Designing a minibinder against a HEPN domain-containing protein

Target, a HEPN domain-containing protein: MTEDNRRRNLTLELKRSDESWLAAVNLRGLNLNADAVSRAYYAMVHMARAVLLTEGLEARTHSGVATLLNLHFVRAGRLPSSAPRALTQLQGEREAADDDASAIYSQEDVEDIFARALESCQTCRTLLAQDGWLD

Starting binder: MVESLDKLIDKLMKLEKESLKFAKMESEAKREYYKHMRIASLLVMQIRVASKEEKEELLKELQNVIKKQEEDIEEMKKEA

Predicted starting complex, target first:
């Protein structure tokens, strides 16, 4: 992949992450909890993909994203293991939010999911800023 | 002083993390916080497509909205 393509793709992933997060927080403000959970999870996925692109890495699946983060960033001491762990832990919540109309999210569930998603995104944004990908 | 969009998004994320402490609260301050979050979201999208000349003014507007959100959070803390 060319360096120009990698930079363009990284910028697109960051944009999608920011948009997903803003959608999530506004949906939570409307008490649309299932939709908010889904958008928060996708904000994490897009942010994680941006991190992988700093090293020219891509994964086709969400579990592949977590695997590559562990292998290339957590093992190298560049990210805490909590970042890819949040992806793995919240994948089931996203699947329920999208596919199971009977899924019910208590206020505590939403708070926990949002807190973990925000922490993972903030940690990744800190790395991106330190590496010069954010202003 | 005008901060970058990336830094302002970081502030929005920190404010949302703080707002989670008040998730069960029903108050005007909480409603104002989310009203301002909607405005902030629109400003973020506008800044991404703005010309260089327009961007600085929009960033100042976003900073002002964030200040209002900080005040909303402080009001929620007083009510808690």
């Amino acid at each position: 992949m060319t360096e120009d393509n990698r930079r363009r793709n990284l910028t697109l992933e960051l944009k999608r992450s920011d948009e997903s997060w803003l959608a999530a927080v506004n949906l939570r403000g409307l008490n649309l909890n299932a939709d908010a959970v889904s958008r928060a999870y996708y904000a994490m996925v897009h942010m994680a993909r941006a991190v992988l692109l700093t090293e020219g890495l891509e994964a086709r699946t969400h579990s592949g994203v977590a695997t590559l983060l562990n292998l290339h960033f957590v093992r190298a001491g560049r990210l805490p293991s909590s970042a890819p762990r949040a992806l793995t832990q919240l994948q089931g919540e996203r699947e329920a939010a999208d596919d199971d109309a009977s899924a019910i999210y208590s206020q505590e569930d939403v708070e926990d999911i949002f807190a973990r998603a925000l922490e993972s995104c903030q940690t990744c944004r800190t790395l991106l800023a330190q590496d010069g990908w954010l202003d | 002083m005008v901060e970058s969009l990336d830094k302002l998004i970081d502030k929005l994320m920190k404010l949302e993390k703080e707002s989670l402490k008040f998730a069960k609260m029903e108050s005007e301050a909480k409603r104002e916080y989310y009203k301002h979050m909607r405005i902030a979201s629109l400003l973020v999208m506008q800044i991404r497509v703005a010309s260089k000349e327009e961007k600085e003014e929009l960033l100042k507007e976003l900073q002002n909205v964030i200040k209002k959100q900080e005040e909303d959070i402080e009001e929620m803390k007083k009510e808690a």

Every structure and every effect on binding described here comes from computation, not from experiment.

1. The change p.Ser19Gly removes a hydroxyl in the binder's first helix that hydrogen-bonds to target Arg28. Computed binding is essentially unchanged, and the starting design remains the baseline. Glycine makes no lasting contact with the target, so this hydrogen bond appears dispensable.

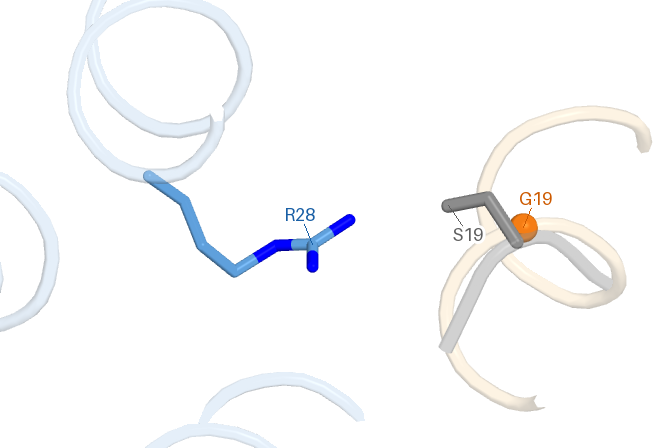
The p.Ser19Gly site beside target Arg28, with the old side chain in gray, the new one in orange and target residues in blue. Throughout, dashed lines are the polar contacts of just the one model drawn; some don't hold up in repeat predictions, and the text doesn't count them.

2. In the second helix, p.Arg38Thr replaces an arginine that only grazes target Asn26. The variant draws level in the prediction and is not kept. Threonine hydrogen-bonds to Asn26, but an exposed polar contact may gain little over bonding to water.

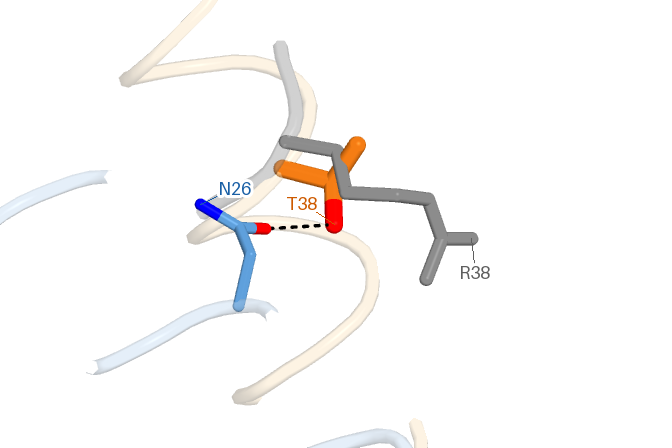
The p.Arg38Thr site with target Asn26.

3. The variant p.Glu16Ile/p.Arg48Ile alters both helices. Binder Glu16 lies against target Trp21, Val25 and Leu118 and forms a salt bridge with Arg28, while binder Arg48 rests on target Lys15 and pairs with Asp18. Computed binding goes down sharply, and the baseline stays. No reliable complex is modelled. Isoleucine can replace neither salt bridge, a plausible cause, although the two changes cannot be separated.

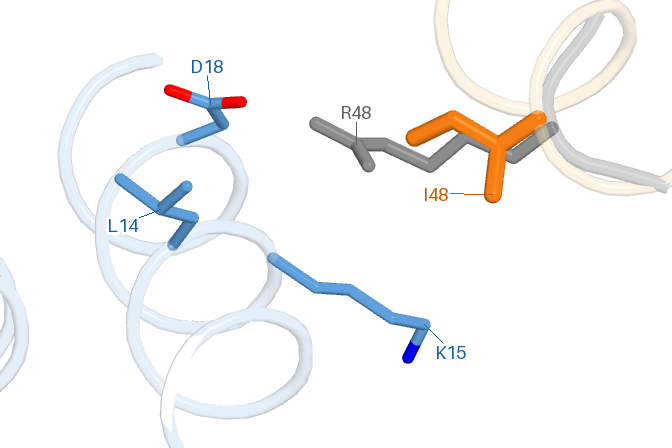
The p.Arg48Ile change laid onto the baseline's pose, near target Leu14, Lys15 and Asp18.

4. In p.Ile9Asn/p.Ser41Asp, the first-helix isoleucine being replaced leans on target Asp18 and Arg125, and the second-helix serine touches target Leu22 and hydrogen-bonds to Asn26. The pair is predicted to destabilize the complex severely and is discarded. Its placement on the target is uncertain. Lost hydrophobic bulk at position 9 or new charge at 41 could be responsible.

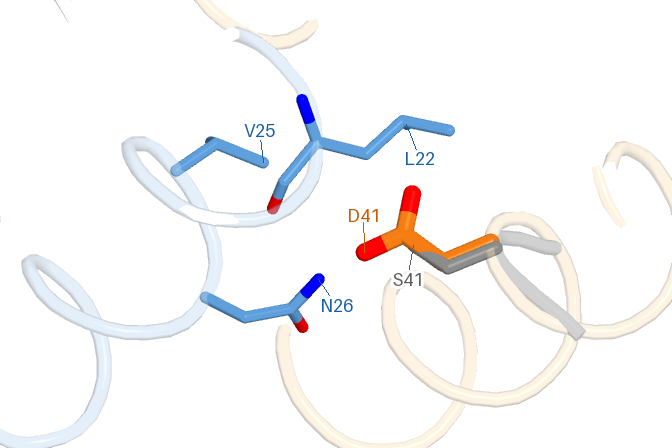
The p.Ser41Asp change laid onto the baseline's pose, with target Leu22, Val25 and Asn26.

5. Both changes in p.Asp6Lys/p.Leu12Ile fall in the first helix. Binder Asp6 touches target Leu134, hydrogen-bonds through its backbone to Arg125, and bonds to the backbone of Asp135 despite their like charges. Binder Leu12 rests on target Trp21. The variant comes out far behind in the prediction and is dropped. Lys6 bonds to the backbone of target Leu134 instead of Asp135, and Ile12 leaves Trp21, only brushing Leu22. Looser packing may outweigh any relief of charge repulsion.

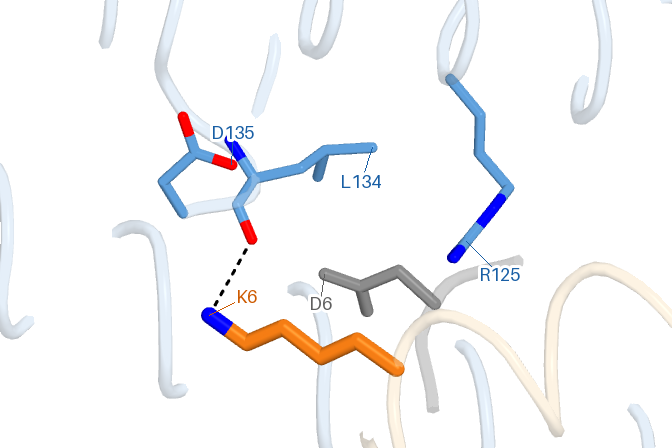
The p.Asp6Lys site with target Arg125, Leu134 and Asp135.

6. The variant p.Lys14Glu/p.Met45Lys replaces a first-helix lysine that skims target Gln122 and a second-helix methionine with no persistent target contact. Computed binding goes up, and this becomes the baseline. Glu14 hydrogen-bonds to target Gln122, and Lys45 just reaches target Glu19. Binder Lys17 trades its salt bridge with target Glu119 for packing on Leu118. The new hydrogen bond and a positive charge near Glu19 could both contribute.

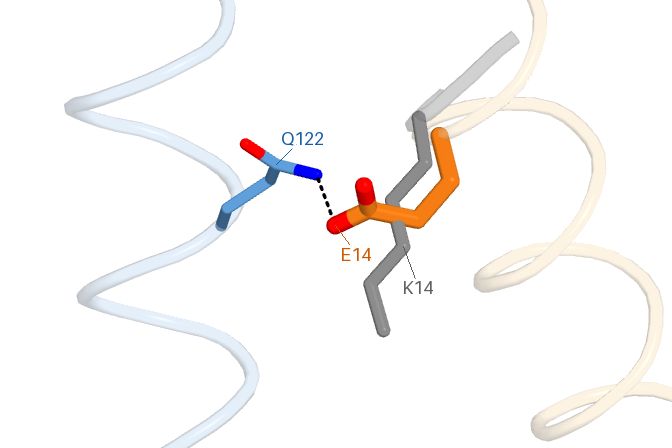
The p.Lys14Glu site with target Gln122.

7. In p.Met13Lys/p.Arg38Tyr, the outgoing first-helix methionine nestles among target Trp21, Leu118, Cys121, Gln122 and Arg125, and the arginine now lies against target Asn26 with a backbone hydrogen bond. The prediction puts the variant far behind, so the baseline holds. Tyr38 preserves the Asn26 contacts. Lys13 forms a salt bridge with target Asp18, but gives up packing on Cys121 and Gln122 and brings positive charge near Arg125. A charge in this largely hydrophobic site is the likelier culprit.

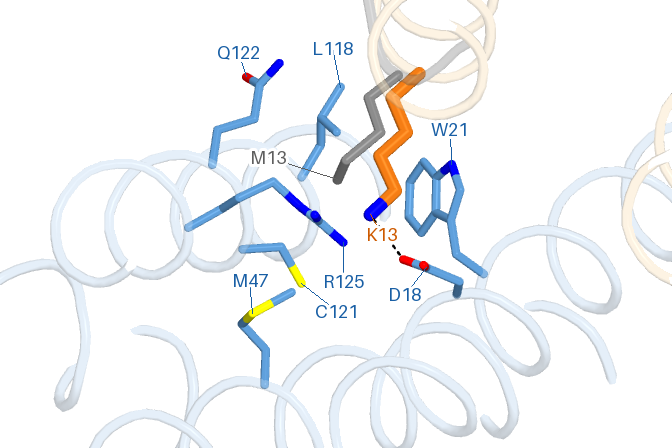
The p.Met13Lys site among target Asp18, Trp21, Leu118, Cys121, Gln122 and Arg125.

8. The change p.Asp10Asn neutralizes a first-helix carboxylate that forms a salt bridge with target Arg125. It is predicted to destabilize the complex and is not retained. Asn10 hydrogen-bonds to target Gln122 instead, while binder Asp6 pairs with Arg125 and binder Lys17 with target Glu119. These substitutes apparently do not make up for the original ion pair.

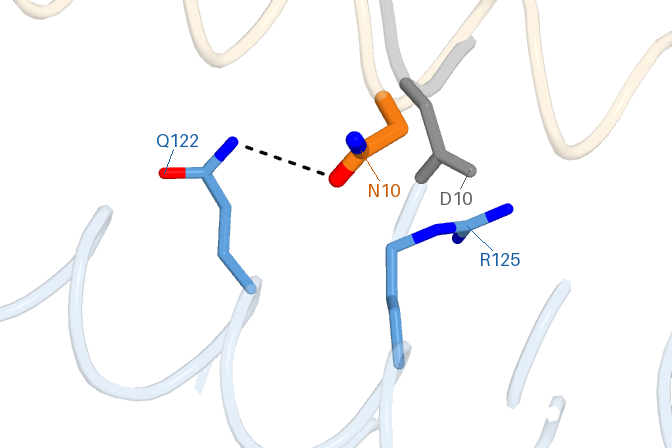
The p.Asp10Asn site with target Gln122 and Arg125.

9. With p.Met13Val, a short, branched side chain replaces the methionine lodged between target Trp21, Leu118 and their neighbors. Computed binding goes down steeply, leaving the baseline in place. The variant finds no dependable pose. Hydrophobicity alone is evidently insufficient: valine probably lacks methionine's reach and flexibility, and it also suits a helix less well.

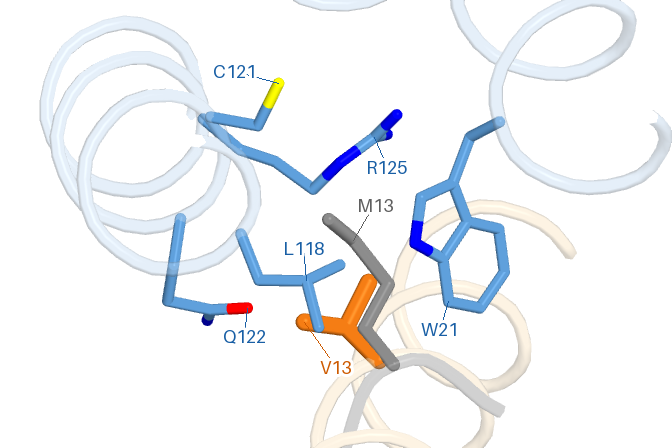
The p.Met13Val site with target Trp21, Leu118, Cys121, Gln122 and Arg125.

10. The variant p.Glu16Gln/p.Lys17Phe alters first-helix neighbors. The glutamate contacts target Trp21 and Val25 and pairs with Arg28, and the lysine lies on target Leu118. It comes out far behind in the prediction and is set aside. Phe17 still touches Leu118, and Gln16 touches Val25 and Leu118, but the Arg28 salt bridge is gone, as is binder Glu14's bond to target Gln122. The missing charge at 16 is a likely cause, though phenylalanine may contribute.

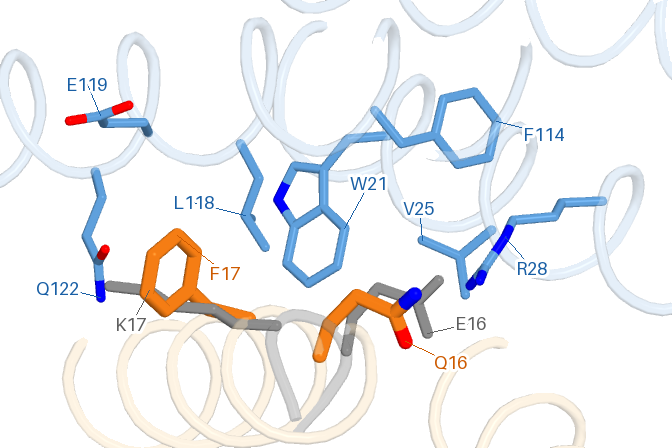
The p.Glu16Gln/p.Lys17Phe sites with target Trp21, Val25, Arg28, Leu118 and Gln122.

11. Two second-helix arginines are replaced in p.Arg38Gln/p.Arg48Tyr. The first lies against target Asn26, and the second touches target Lys15 and forms a salt bridge with Asp18. The pair is predicted to stabilize the complex and becomes the baseline. Gln38 keeps the backbone bond to Asn26. Tyr48 packs against both Lys15 and Asp18 and hydrogen-bonds to Asp18. Its ring may provide a broad surface without repelling Lys15, but neither change is tested alone.

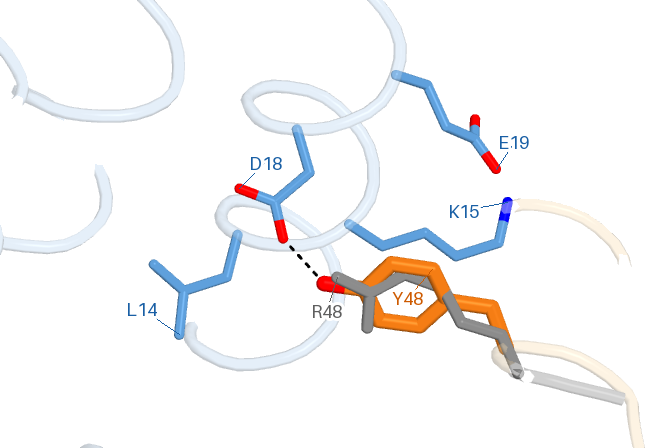
The p.Arg48Tyr site with target Leu14, Lys15, Asp18 and Glu19.

12. The variant p.Glu14Lys/p.Met37Leu restores the original lysine in place of the glutamate bonded to target Gln122, and replaces a second-helix methionine lying on target Val25 and Asn26. Computed binding goes down a long way, and the baseline stands. Lys14 hardly reaches Gln122, and Leu37 retains only Val25. Binder Asp10 also loses its salt bridge with target Arg125, and binder Met13 its contact with target Trp21, suggesting a wider disturbance that either change could cause.

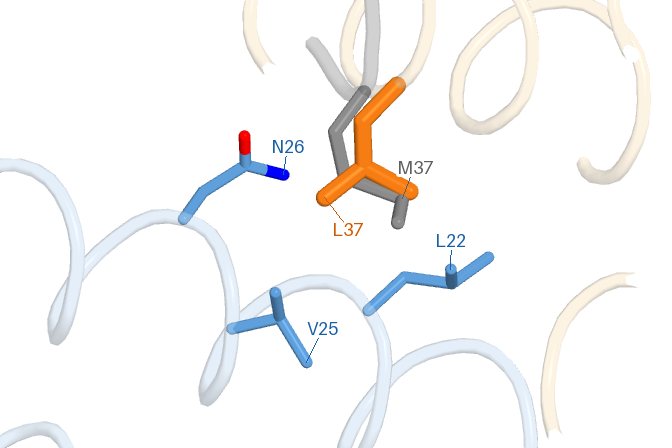
The p.Met37Leu site with target Leu22, Val25 and Asn26.

13. The change p.Leu15Val shortens a first-helix residue that makes no regular contact with the target. Predicted binding stays about the same, and the change is not adopted. Valine likewise stays clear of the target, which probably explains the tolerance.

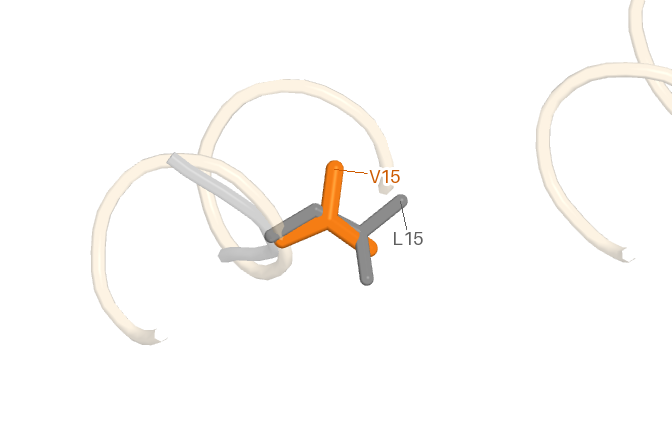
The p.Leu15Val site, with no target residue close enough to be drawn.

14. Next, p.Ser41Asp appears alone, replacing a serine that now touches just target Leu22. The prediction shows no real difference, and the baseline is kept. Asp41 maintains that contact and hydrogen-bonds to target Asn26. This tolerance points to p.Ile9Asn as the main problem in variant 4, although the baseline has since changed.

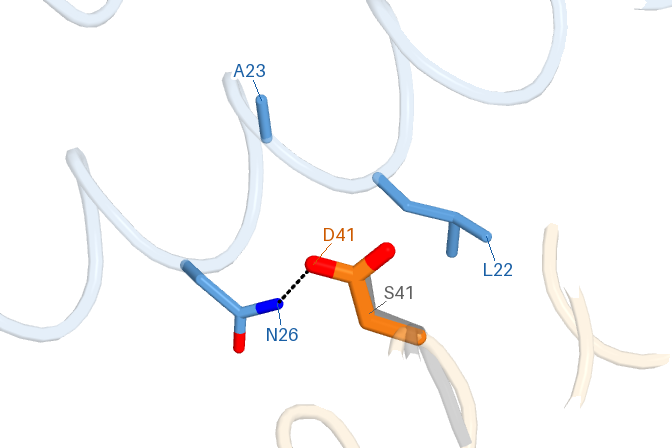
The p.Ser41Asp site with target Leu22, Ala23 and Asn26.

15. In p.Leu12Tyr/p.Glu16Thr, both outgoing first-helix residues touch target Trp21, and the glutamate also meets Val25 and pairs with Arg28. The variant is predicted to destabilize the complex greatly and is rejected. No trustworthy pose emerges. Tyrosine may crowd Trp21, and threonine cannot supply the salt bridge, so either could account for the loss.

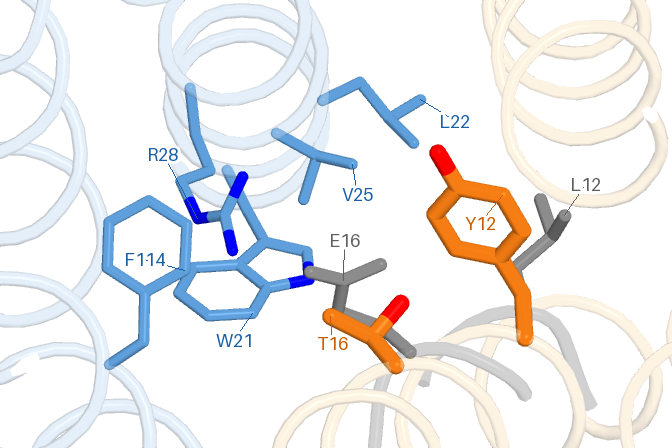
The p.Leu12Tyr/p.Glu16Thr sites with target Trp21, Leu22, Val25, Arg28 and Phe114.

16. The change p.Met37Asn puts a small amide where methionine rests on target Val25 and Asn26. It comes out ahead in the prediction and becomes the baseline. Asn37 still touches Val25 and adds hydrogen bonds to target Asn26 and the backbone of Leu22, against which binder Leu12 now packs. The amide seems to satisfy polar groups that methionine could only cover.

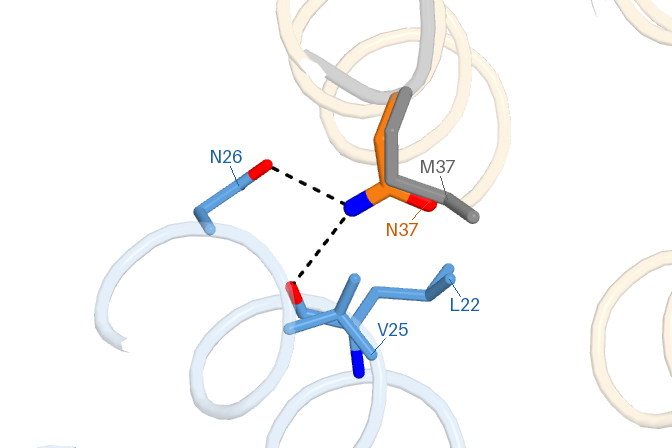
The p.Met37Asn site with target Leu22, Val25 and Asn26.

17. The variant p.Asn37Tyr/p.Val49Asp replaces that hydrogen-bonding asparagine and a second-helix valine that grazes target Lys15. Computed binding goes down, and the variant is not carried forward. Tyr37 lies on target Leu22 and Val25 without either hydrogen bond, and Asp49 remains at the fringe of Lys15. The lost bonds are the likelier explanation, though the aspartate's effect is not isolated.

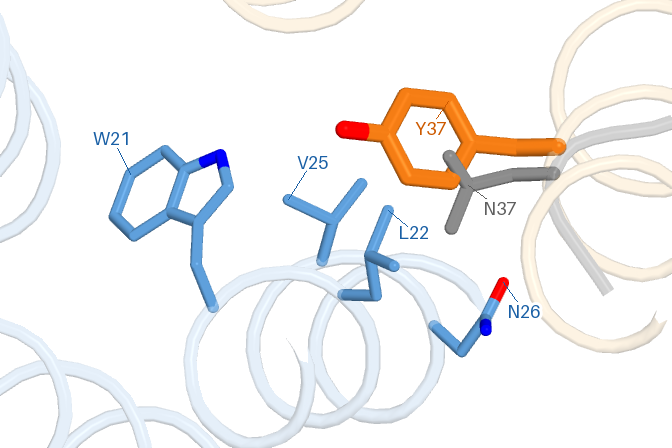
The p.Asn37Tyr site with target Trp21, Leu22, Val25 and Asn26.

The best design is variant 16, which carries p.Lys14Glu/p.Met37Asn/p.Arg38Gln/p.Met45Lys/p.Arg48Tyr and comes out far ahead of the start in the prediction, with a confidently modelled interface.

Final binder: MVESLDKLIDKLMELEKESLKFAKMESEAKREYYKHNQIASLLVKQIYVASKEEKEELLKELQNVIKKQEEDIEEMKKEA

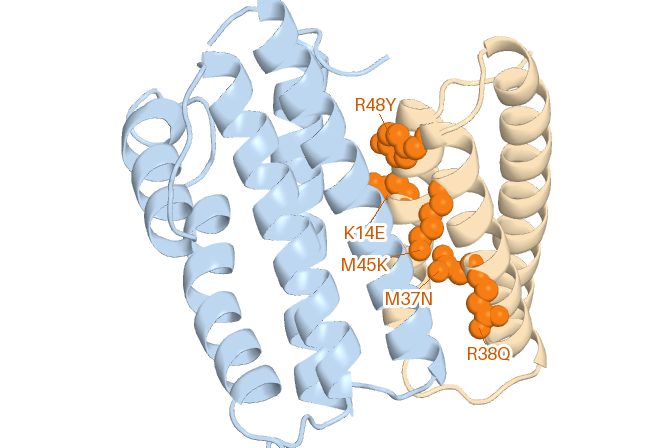
The whole final complex, with the target in pale blue, the binder in pale orange and the side chains that differ from the start as orange spheres.

On the binder's first helix, the predictions favor a long, flexible, nonpolar residue at 13, here methionine, against target Trp21, Leu118 and Cys121. Around it they favor acidic residues: Asp10 for target Arg125, Glu16 for Arg28 and probably Glu14 for Gln122. Binder Ile9 and Leu12 appear worth keeping, while Leu20, which covers target Phe114 and Ala115, is untested.

On the second helix, they favor a small amide at 37 that bonds to target Asn26 and the Leu22 backbone. Binder Tyr48, against target Lys15 and Asp18, and Lys45, near Glu19, also seem suitable, though each arrives with a second change. Binder positions 15, 19, 38 and 41 tolerate the single changes tried.

The predictions argue against shortening or charging binder position 13, neutralizing 10 or 16, and replacing the amide at 37 with a bulkier hydrophobic group. The evidence against shortening 13 and neutralizing 10 is the most direct, because it comes from single changes.